Scientist: The target is an HPr family phosphocarrier protein from Entomospira: MRSVVVKIENKEGLHARPASMIMQCASEFDSSVYLVVHQERVNAKSIMSLIGVSALYGSEVTLEIDGEDEAQAEEALKAVFASKFGEE

The starting minibinder is: SRRARERAFAAAQAFLDALLLARLQREGDRVSFATIKRIVRQLLDAQERVLDRMGGESVRAAKRRLKPEFDRIVANN

A model of the two together, with the target as the first chain:
């Protein structure tokens, strides 16, 4: 299992487009991926759950990743957050 | 059973996700994020209501009950 803290660094926060990018990235891996924000733990492979959490700009998010490809999933997901979901 | 309920819950979530993604792919740029959030909240509530009423029964039964809820929620927003 891996646990890494990332930050929502795009000004609009975790809206539909970033949620879709996270979901698509996480879904490429066999590992389970959960996004933990403010006591809510949501399945990162579920677009509905990601939108429902509504994480804001500046929020710290913990990724909990567990599976055979967890190292690769962590690297890929960190890159998605670091890219600011292609937004400013 | 608890395991049957957990399987029905996961299947319902995947079913609703697929419906939502298809709608967003077709019309997502015409819908405000505030509207999308309202739809998602209502879908999450519907998922809980249907699965609580069923007692964790079959995946097919859950999907049959959730499709009309999805259509209604989207039409009303």
């Amino acid at each position: 299992m891996r646990s890494v803290v990332v930050k929502i660094e795009n000004k609009e926060g975790l809206h539909a487009r970033p949620a879709s990018m996270i979901m698509q990235c996480a879904s490429e891996f066999d590992s389970s991926v959960y996004l933990v924000v403010h006591q809510e733990r949501v399945n990162a492979k579920s677009i509905m759950s990601l939108i429902g959490v509504s994480a804001l700009y500046g929020s710290e998010v913990t990724l909990e990743i567990d599976g055979e490809d967890e190292a690769q999933a962590e690297e890929a997901l960190k890159a998605v957050f670091a890219s600011k979901f292609g937004e400013e | 059973s608890r395991r049957a309920r957990e399987r029905a819950f996961a299947a319902a979530q995947a079913f609703l996700d697929a419906l939502l993604l298809a709608r967003l792919q077709r019309e997502g740029d015409r819908v405000s994020f505030a509207t999308i959030k309202r739809i998602v909240r209502q879908l999450l509530d519907a998922q809980e209501r249907v699965l609580d009423r069923m007692g964790g029964e079959s995946v097919r039964a859950a999907k049959r009950r959730l499709k009309p809820e999805f259509d209604r929620i989207v039409a009303n927003n």

Colleague: Every structure and every effect on binding discussed here is computed, not measured.

Scientist: The first round is L44->R/A62->M. The binder's L44, on helix 2, rests against target M48, while A62, on helix 3, has no steady target contact. Does the pair reduce predicted binding?

Colleague: No, it increases it, so this variant becomes the reference. R44 still lies against target M48 and adds a hydrogen bond to its backbone, and binder D17 gains one to the backbone of target I47. M62 makes no lasting contact. Arginine's long stem and polar tip may explain the gain, but the edits aren't separated.

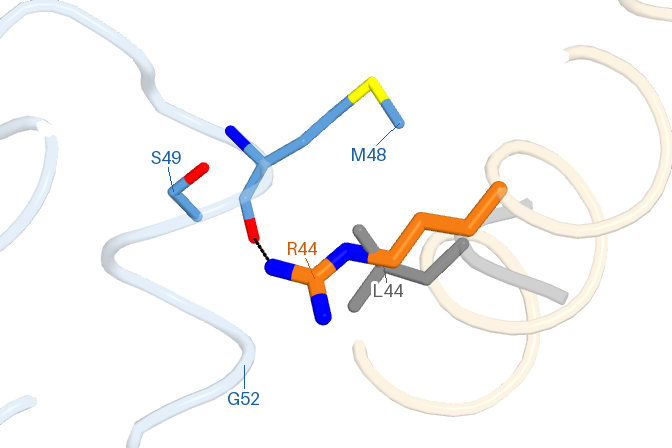
L44->R beside target M48, S49 and G52, with the old side chain gray, the new one orange and target residues blue. Here and below, any dashes link polar atoms that lie close in one sampled model; a bond that most other predictions lack is treated as absent in the text.

Scientist: Binder V40, on helix 2, sits against target M48 and I51. Does V40->M bring about stronger predicted binding than the reference?

Colleague: No, it weakens sharply, and the binder has no reliable placement. Methionine is also hydrophobic, but probably too long for the space valine fills.

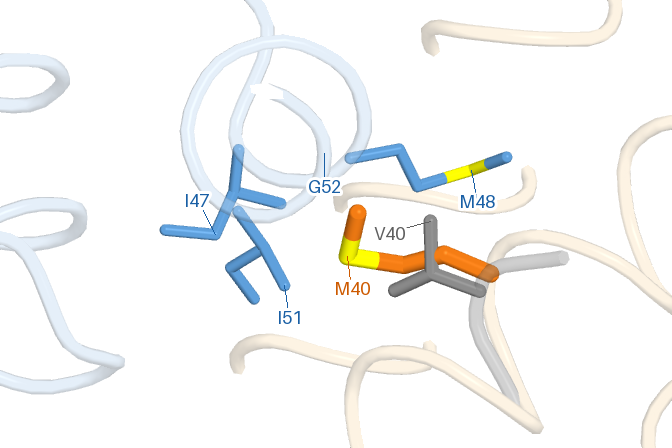
V40->M, overlaid on the earlier pose, near target I47, M48, I51 and G52.

Scientist: Binder D17, on helix 1, hydrogen-bonds to target S46 and the backbone of I47 and M48, where R44 also bonds. Does the D17->N/R44->L variant show enhanced predicted affinity?

Colleague: No, greatly diminished, with no trustworthy pose. The starting design docks with L44, so I suspect D17->N. A carboxylate suits the exposed backbone NH groups at the start of a helix, and asparagine gives up the charge and an acceptor oxygen.

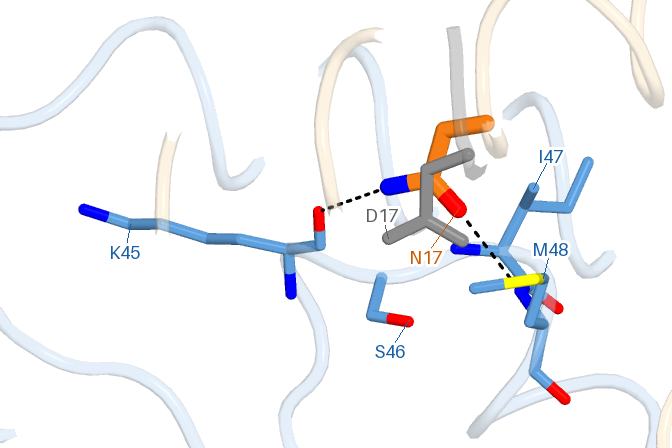
D17->N near target K45, S46, I47 and M48.

Scientist: Binder L16, on helix 1, leans on target M48. Is L16->S something I'd regret ordering, going by the predictions?

Colleague: Probably; modelled binding gets much worse. Serine only grazes target M48, and binder D17 loses its bond to the target's I47 backbone. A small polar residue likely leaves that methionine poorly covered.

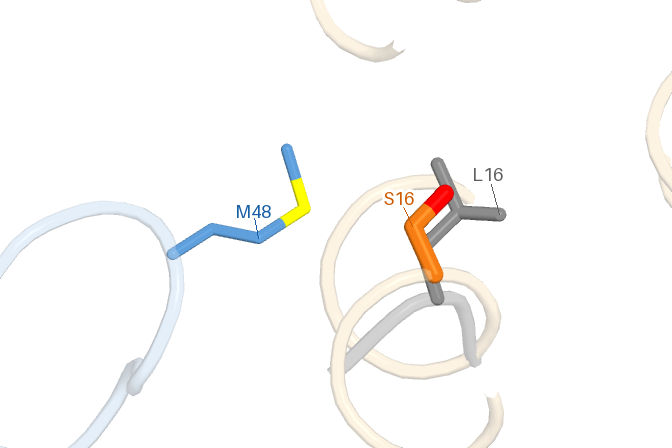
L16->S beside target M48.

Scientist: Binder L21, on helix 1, touches target M23. Does L21->F leave predicted binding intact?

Colleague: Yes, and it improves it, making this the reference. The ring spreads across S20, M23 and Q24 on a target helix. That broader coverage seems to outweigh the loosening of binder Q13 from target S46, and of binder L16 and L43 from target M48.

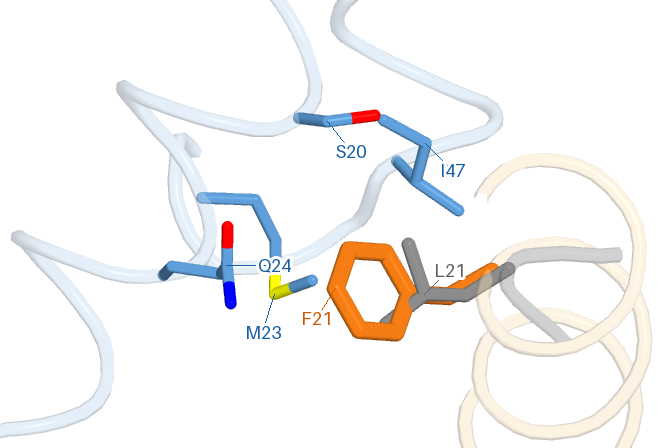
L21->F near target S20, M23, Q24 and I47.

Scientist: Next is I36->V/R65->M/D71->E. Binder I36, on helix 2, meets target I51; the other two, on helix 3, have no steady target contact. Does this reduce predicted binding?

Colleague: No, it holds about level, and the reference stays. Valine still reaches target I51, and the helix 3 replacements remain outside the interface.

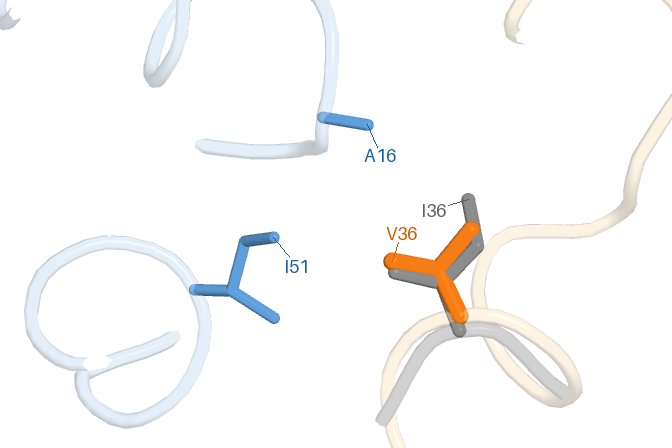
I36->V near target A16 and I51.

Scientist: Does I36->V alone, at that same contact with target I51, bring about stronger predicted binding?

Colleague: No; it roughly matches the reference and isn't kept. The contact survives, so isoleucine's extra carbon appears dispensable.

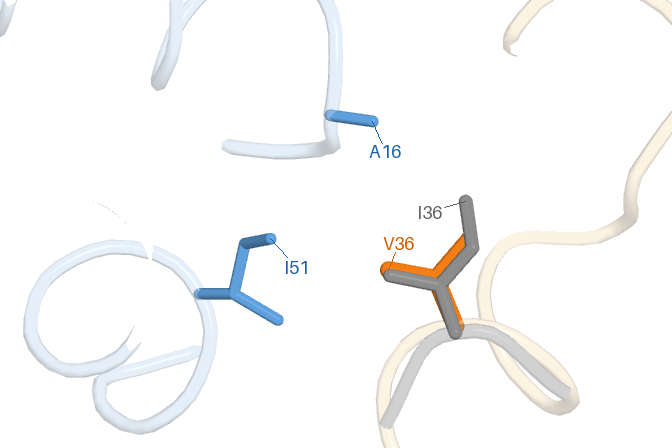
I36->V on its own, beside target A16 and I51.

Scientist: Binder A22, on helix 1, makes no regular contact with the target. Does the A22->E variant show enhanced computed affinity?

Colleague: No, comparable, so alanine stays. The glutamate finds no target partner either, presumably leaving its charge in solvent.

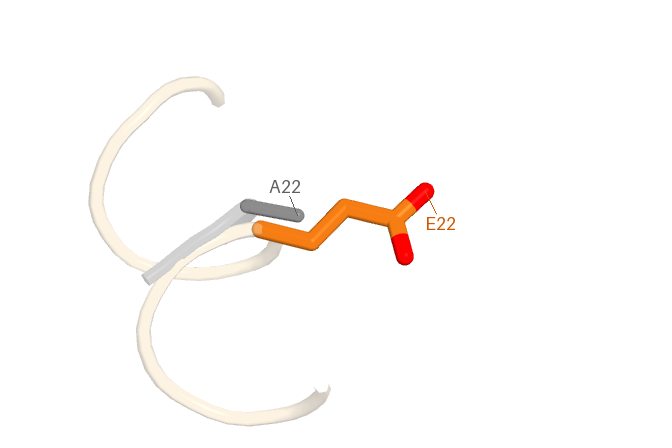
A22->E, with no target residue close enough to draw.

Scientist: On the binder's helix 2, I36 touches target I51, V40 touches M48 and I51, and L43 just brushes M48. Would I regret ordering I36->V/V40->A/L43->I?

Colleague: Probably; predicted binding falls a long way. V36 keeps its contact and I43 meets target M48, but A40 hardly reaches either partner. Binder D17 loses its bond to the target's I47 backbone. New links, including a salt bridge from binder D29 to target R17 and a hydrogen bond from binder K37 to target S54, don't compensate. I suspect alanine leaves a hollow, though L43->I could contribute.

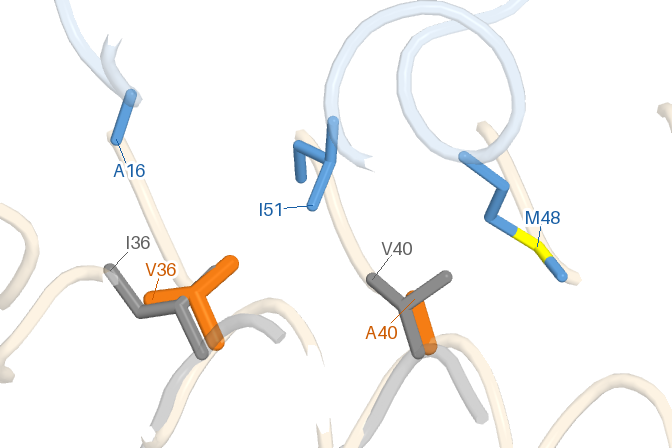
V40->A and I36->V near target A16, M48 and I51.

Scientist: Binder R38, on helix 2, has no lasting target contact. Does R38->K leave predicted binding intact?

Colleague: Yes, essentially untouched, and the reference stands. Lysine keeps the positive charge and likewise stays out of the interface.

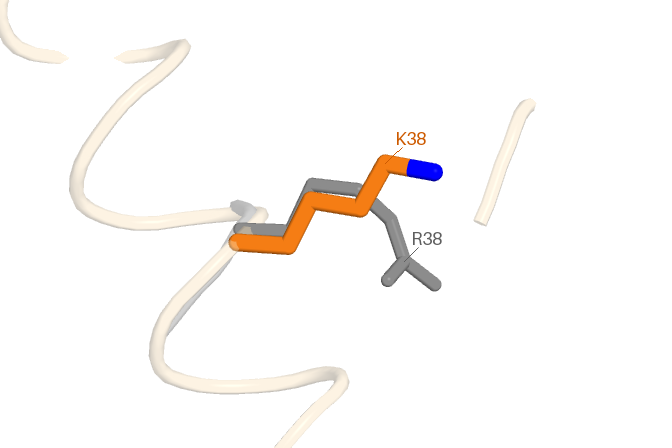
R38->K, with no target residue near enough to show.

Scientist: Now L16->M/F33->H/I36->V. Binder L16 only skims target M48 at this stage, F33 on helix 2 lies against target H15, A16 and I51, and I36 meets I51. Does the combination reduce predicted binding?

Colleague: No, it increases it, and all three edits pass into the new reference. M16 settles against target M48, H33 hydrogen-bonds to target E12 while staying against H15, and V36 keeps I51. Binder F21, L24 and L43 also pick up target I47, A16 and M48 respectively, though binder L20 lets go of I47. Histidine's polar ring and methionine's flexible reach could both help; this round can't divide the credit.

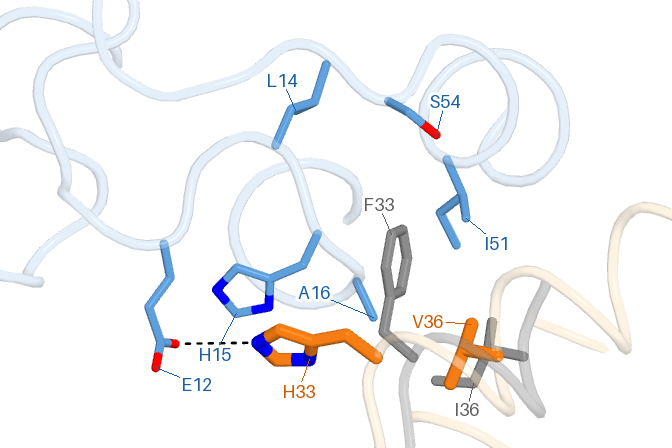
F33->H and I36->V near target E12, H15, A16 and I51.

Scientist: Binder Q13, on helix 1, touches target S46, D17 bonds to S46 and the backbone just beyond it, and L43 rests on target M48. Does Q13->R/D17->Y/L43->Q bring about stronger predicted binding?

Colleague: No, it becomes far weaker, and no dependable pose emerges. A bulky tyrosine is unlikely to reproduce aspartate's hydrogen bonds, and glutamine puts a polar group against methionine. Any of the three edits could contribute, but once again the pose is lost in a variant lacking D17.

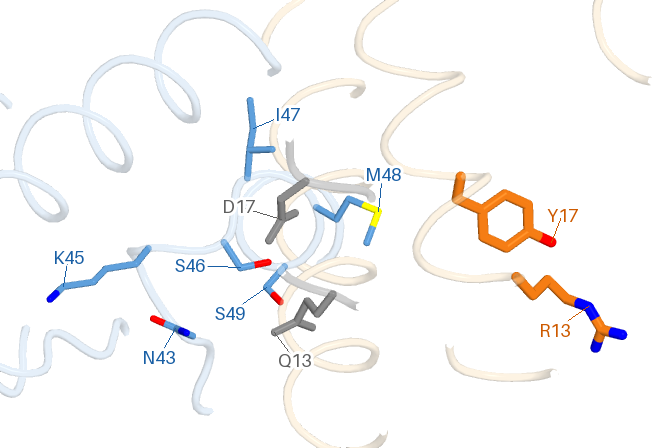
D17->Y and Q13->R, overlaid on the earlier pose, near target K45, S46, I47, M48 and S49.

Scientist: Binder H33 bonds to target E12 and touches H15. Does the H33->F variant show enhanced predicted affinity?

Colleague: No, diminished, so histidine stays. Phenylalanine regains target A16 and I51 alongside H15, but cannot hydrogen-bond to E12. Binder F21 and L24 lose target I47 and A16, although binder L20 and R44 recover contacts. This edit isolates position 33, and suggests that a polar partner for the glutamate is worth more than extra hydrophobic contact.

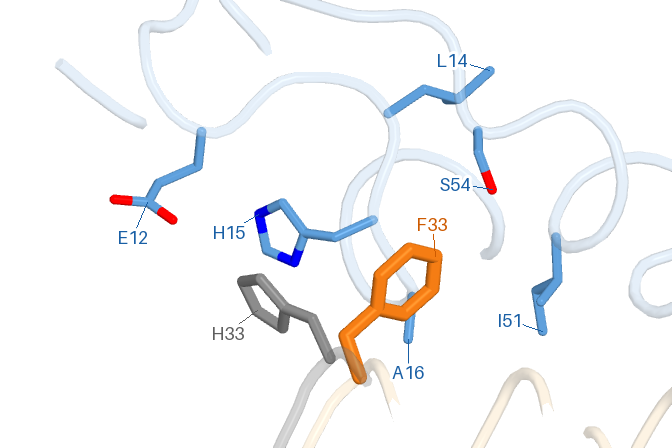
H33->F near target E12, H15, A16 and I51.

Scientist: Binder F21 covers target S20, M23, Q24 and I47, and K37, on helix 2, bonds to target S54. Is F21->L/K37->T an order I'd regret?

Colleague: Probably; computed binding gets worse. Leucine keeps only target M23 and I47, threonine scarcely reaches I51 or S54, and binder D17's bond to the target's I47 backbone goes. That agrees with phenylalanine's earlier advantage, although shortening the lysine may cost something too.

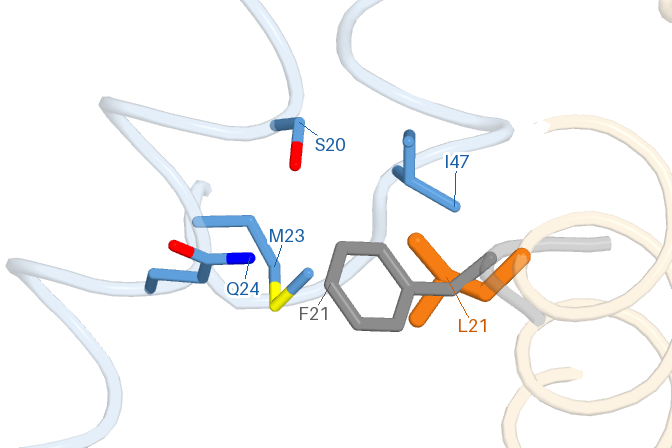
F21->L near target S20, M23, Q24 and I47.

Scientist: Take H33->F/E48->Q/M62->A. Binder H33 engages target E12 and H15, while the binder's E48, on helix 2, and M62 have no steady target contact. Does this leave predicted binding intact?

Colleague: No, it impairs it. F33 again trades the bond to target E12 for contact with A16 and I51, and binder Q48 and A62 stay outside the interface. H33->F is unfavorable alone, so it may account for the loss.

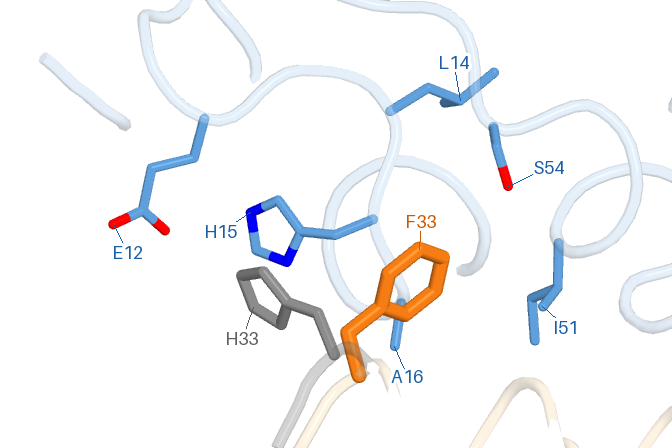
H33->F beside target E12, H15, A16 and I51.

Scientist: Binder Q13 touches target S46, L24 on helix 1 touches target A16, and R44 now only brushes target M48 and S49. Does Q13->K/L24->M/R44->M reduce predicted binding?

Colleague: Yes, severely. Each new residue finds a partner: K13 bonds to target S49, M24 meets A16 and I47, and M44 lies on M48. Yet binder H33 loses its bond to target E12, and binder F21 and L43 slip off target I47 and M48. The interface may have shifted, but these contacts don't explain so large a drop or single out an edit.

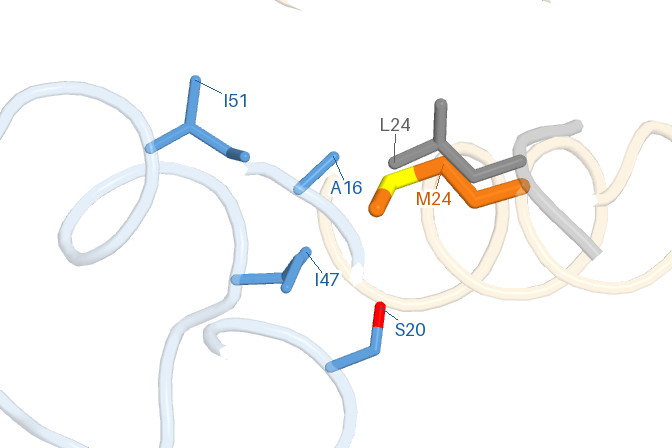
L24->M near target A16, S20, I47 and I51.

Scientist: Binder M16 rests on target M48, F21 spans target S20, M23, Q24 and I47, and K37 bonds to target S54. Does M16->Q/F21->Q/K37->F bring about stronger predicted binding?

Colleague: No, it weakens greatly. Q16 still touches target M48, but Q21 keeps only M23, and F37 lies against target G52 with no bond to S54. Polar amides probably suit those methionines poorly, and the lost hydrogen bond may add to the damage.

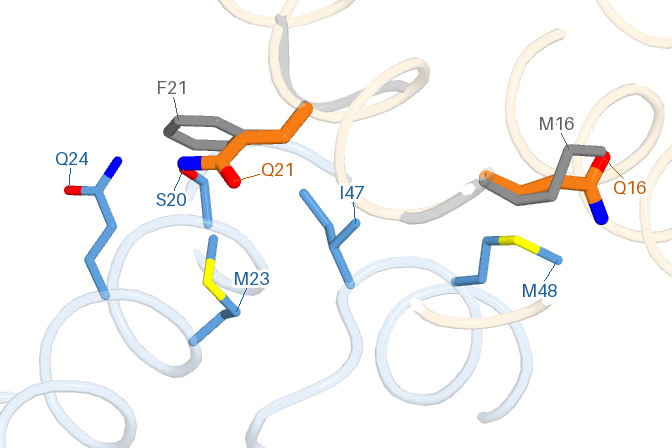
F21->Q and M16->Q near target S20, M23, Q24, I47 and M48.

Scientist: Which design comes out best overall?

Colleague: The reference carrying L16->M/L21->F/F33->H/I36->V/L44->R/A62->M. It has a confidently modelled interface and is predicted to bind far better than the start: SRRARERAFAAAQAFMDALLFARLQREGDRVSHATVKRIVRQLRDAQERVLDRMGGESVRAMKRRLKPEFDRIVANN

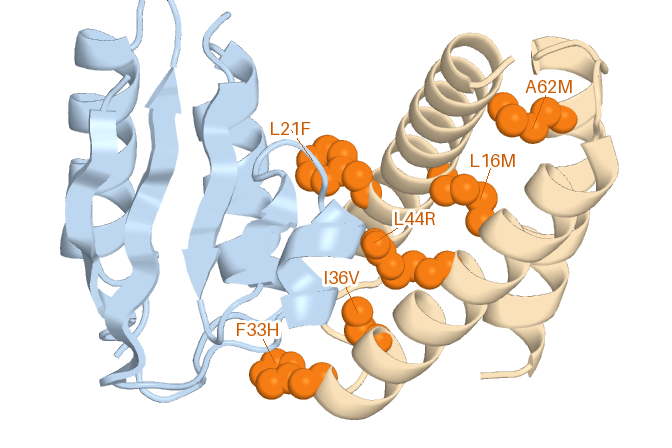
The final complex, with the target pale blue, the binder pale orange and side chains that differ from the start as orange spheres.

Scientist: So what does this target want from a binder?

Colleague: The predictions favor a hydrophobic cradle for target M48 and I51, built from methionine or leucine at binder position 16, valine or isoleucine at 36, valine at 40 and leucine at 43. Next to it, they favor aspartate at 17, bonding to target S46 and the backbone of I47 and M48. At the edges, they prefer phenylalanine at 21 over the target's M23 helix, and histidine at 33 for target E12. Binder Q13, L24, K37 and R44 are worth keeping, though none is changed in isolation.

They disfavor lengthening position 40, probably shrinking it too, replacing D17, and putting polar residues at 16 or 21. Edits outside the interface make little predicted difference on their own, and an added contact is no guarantee of a gain when established ones are lost.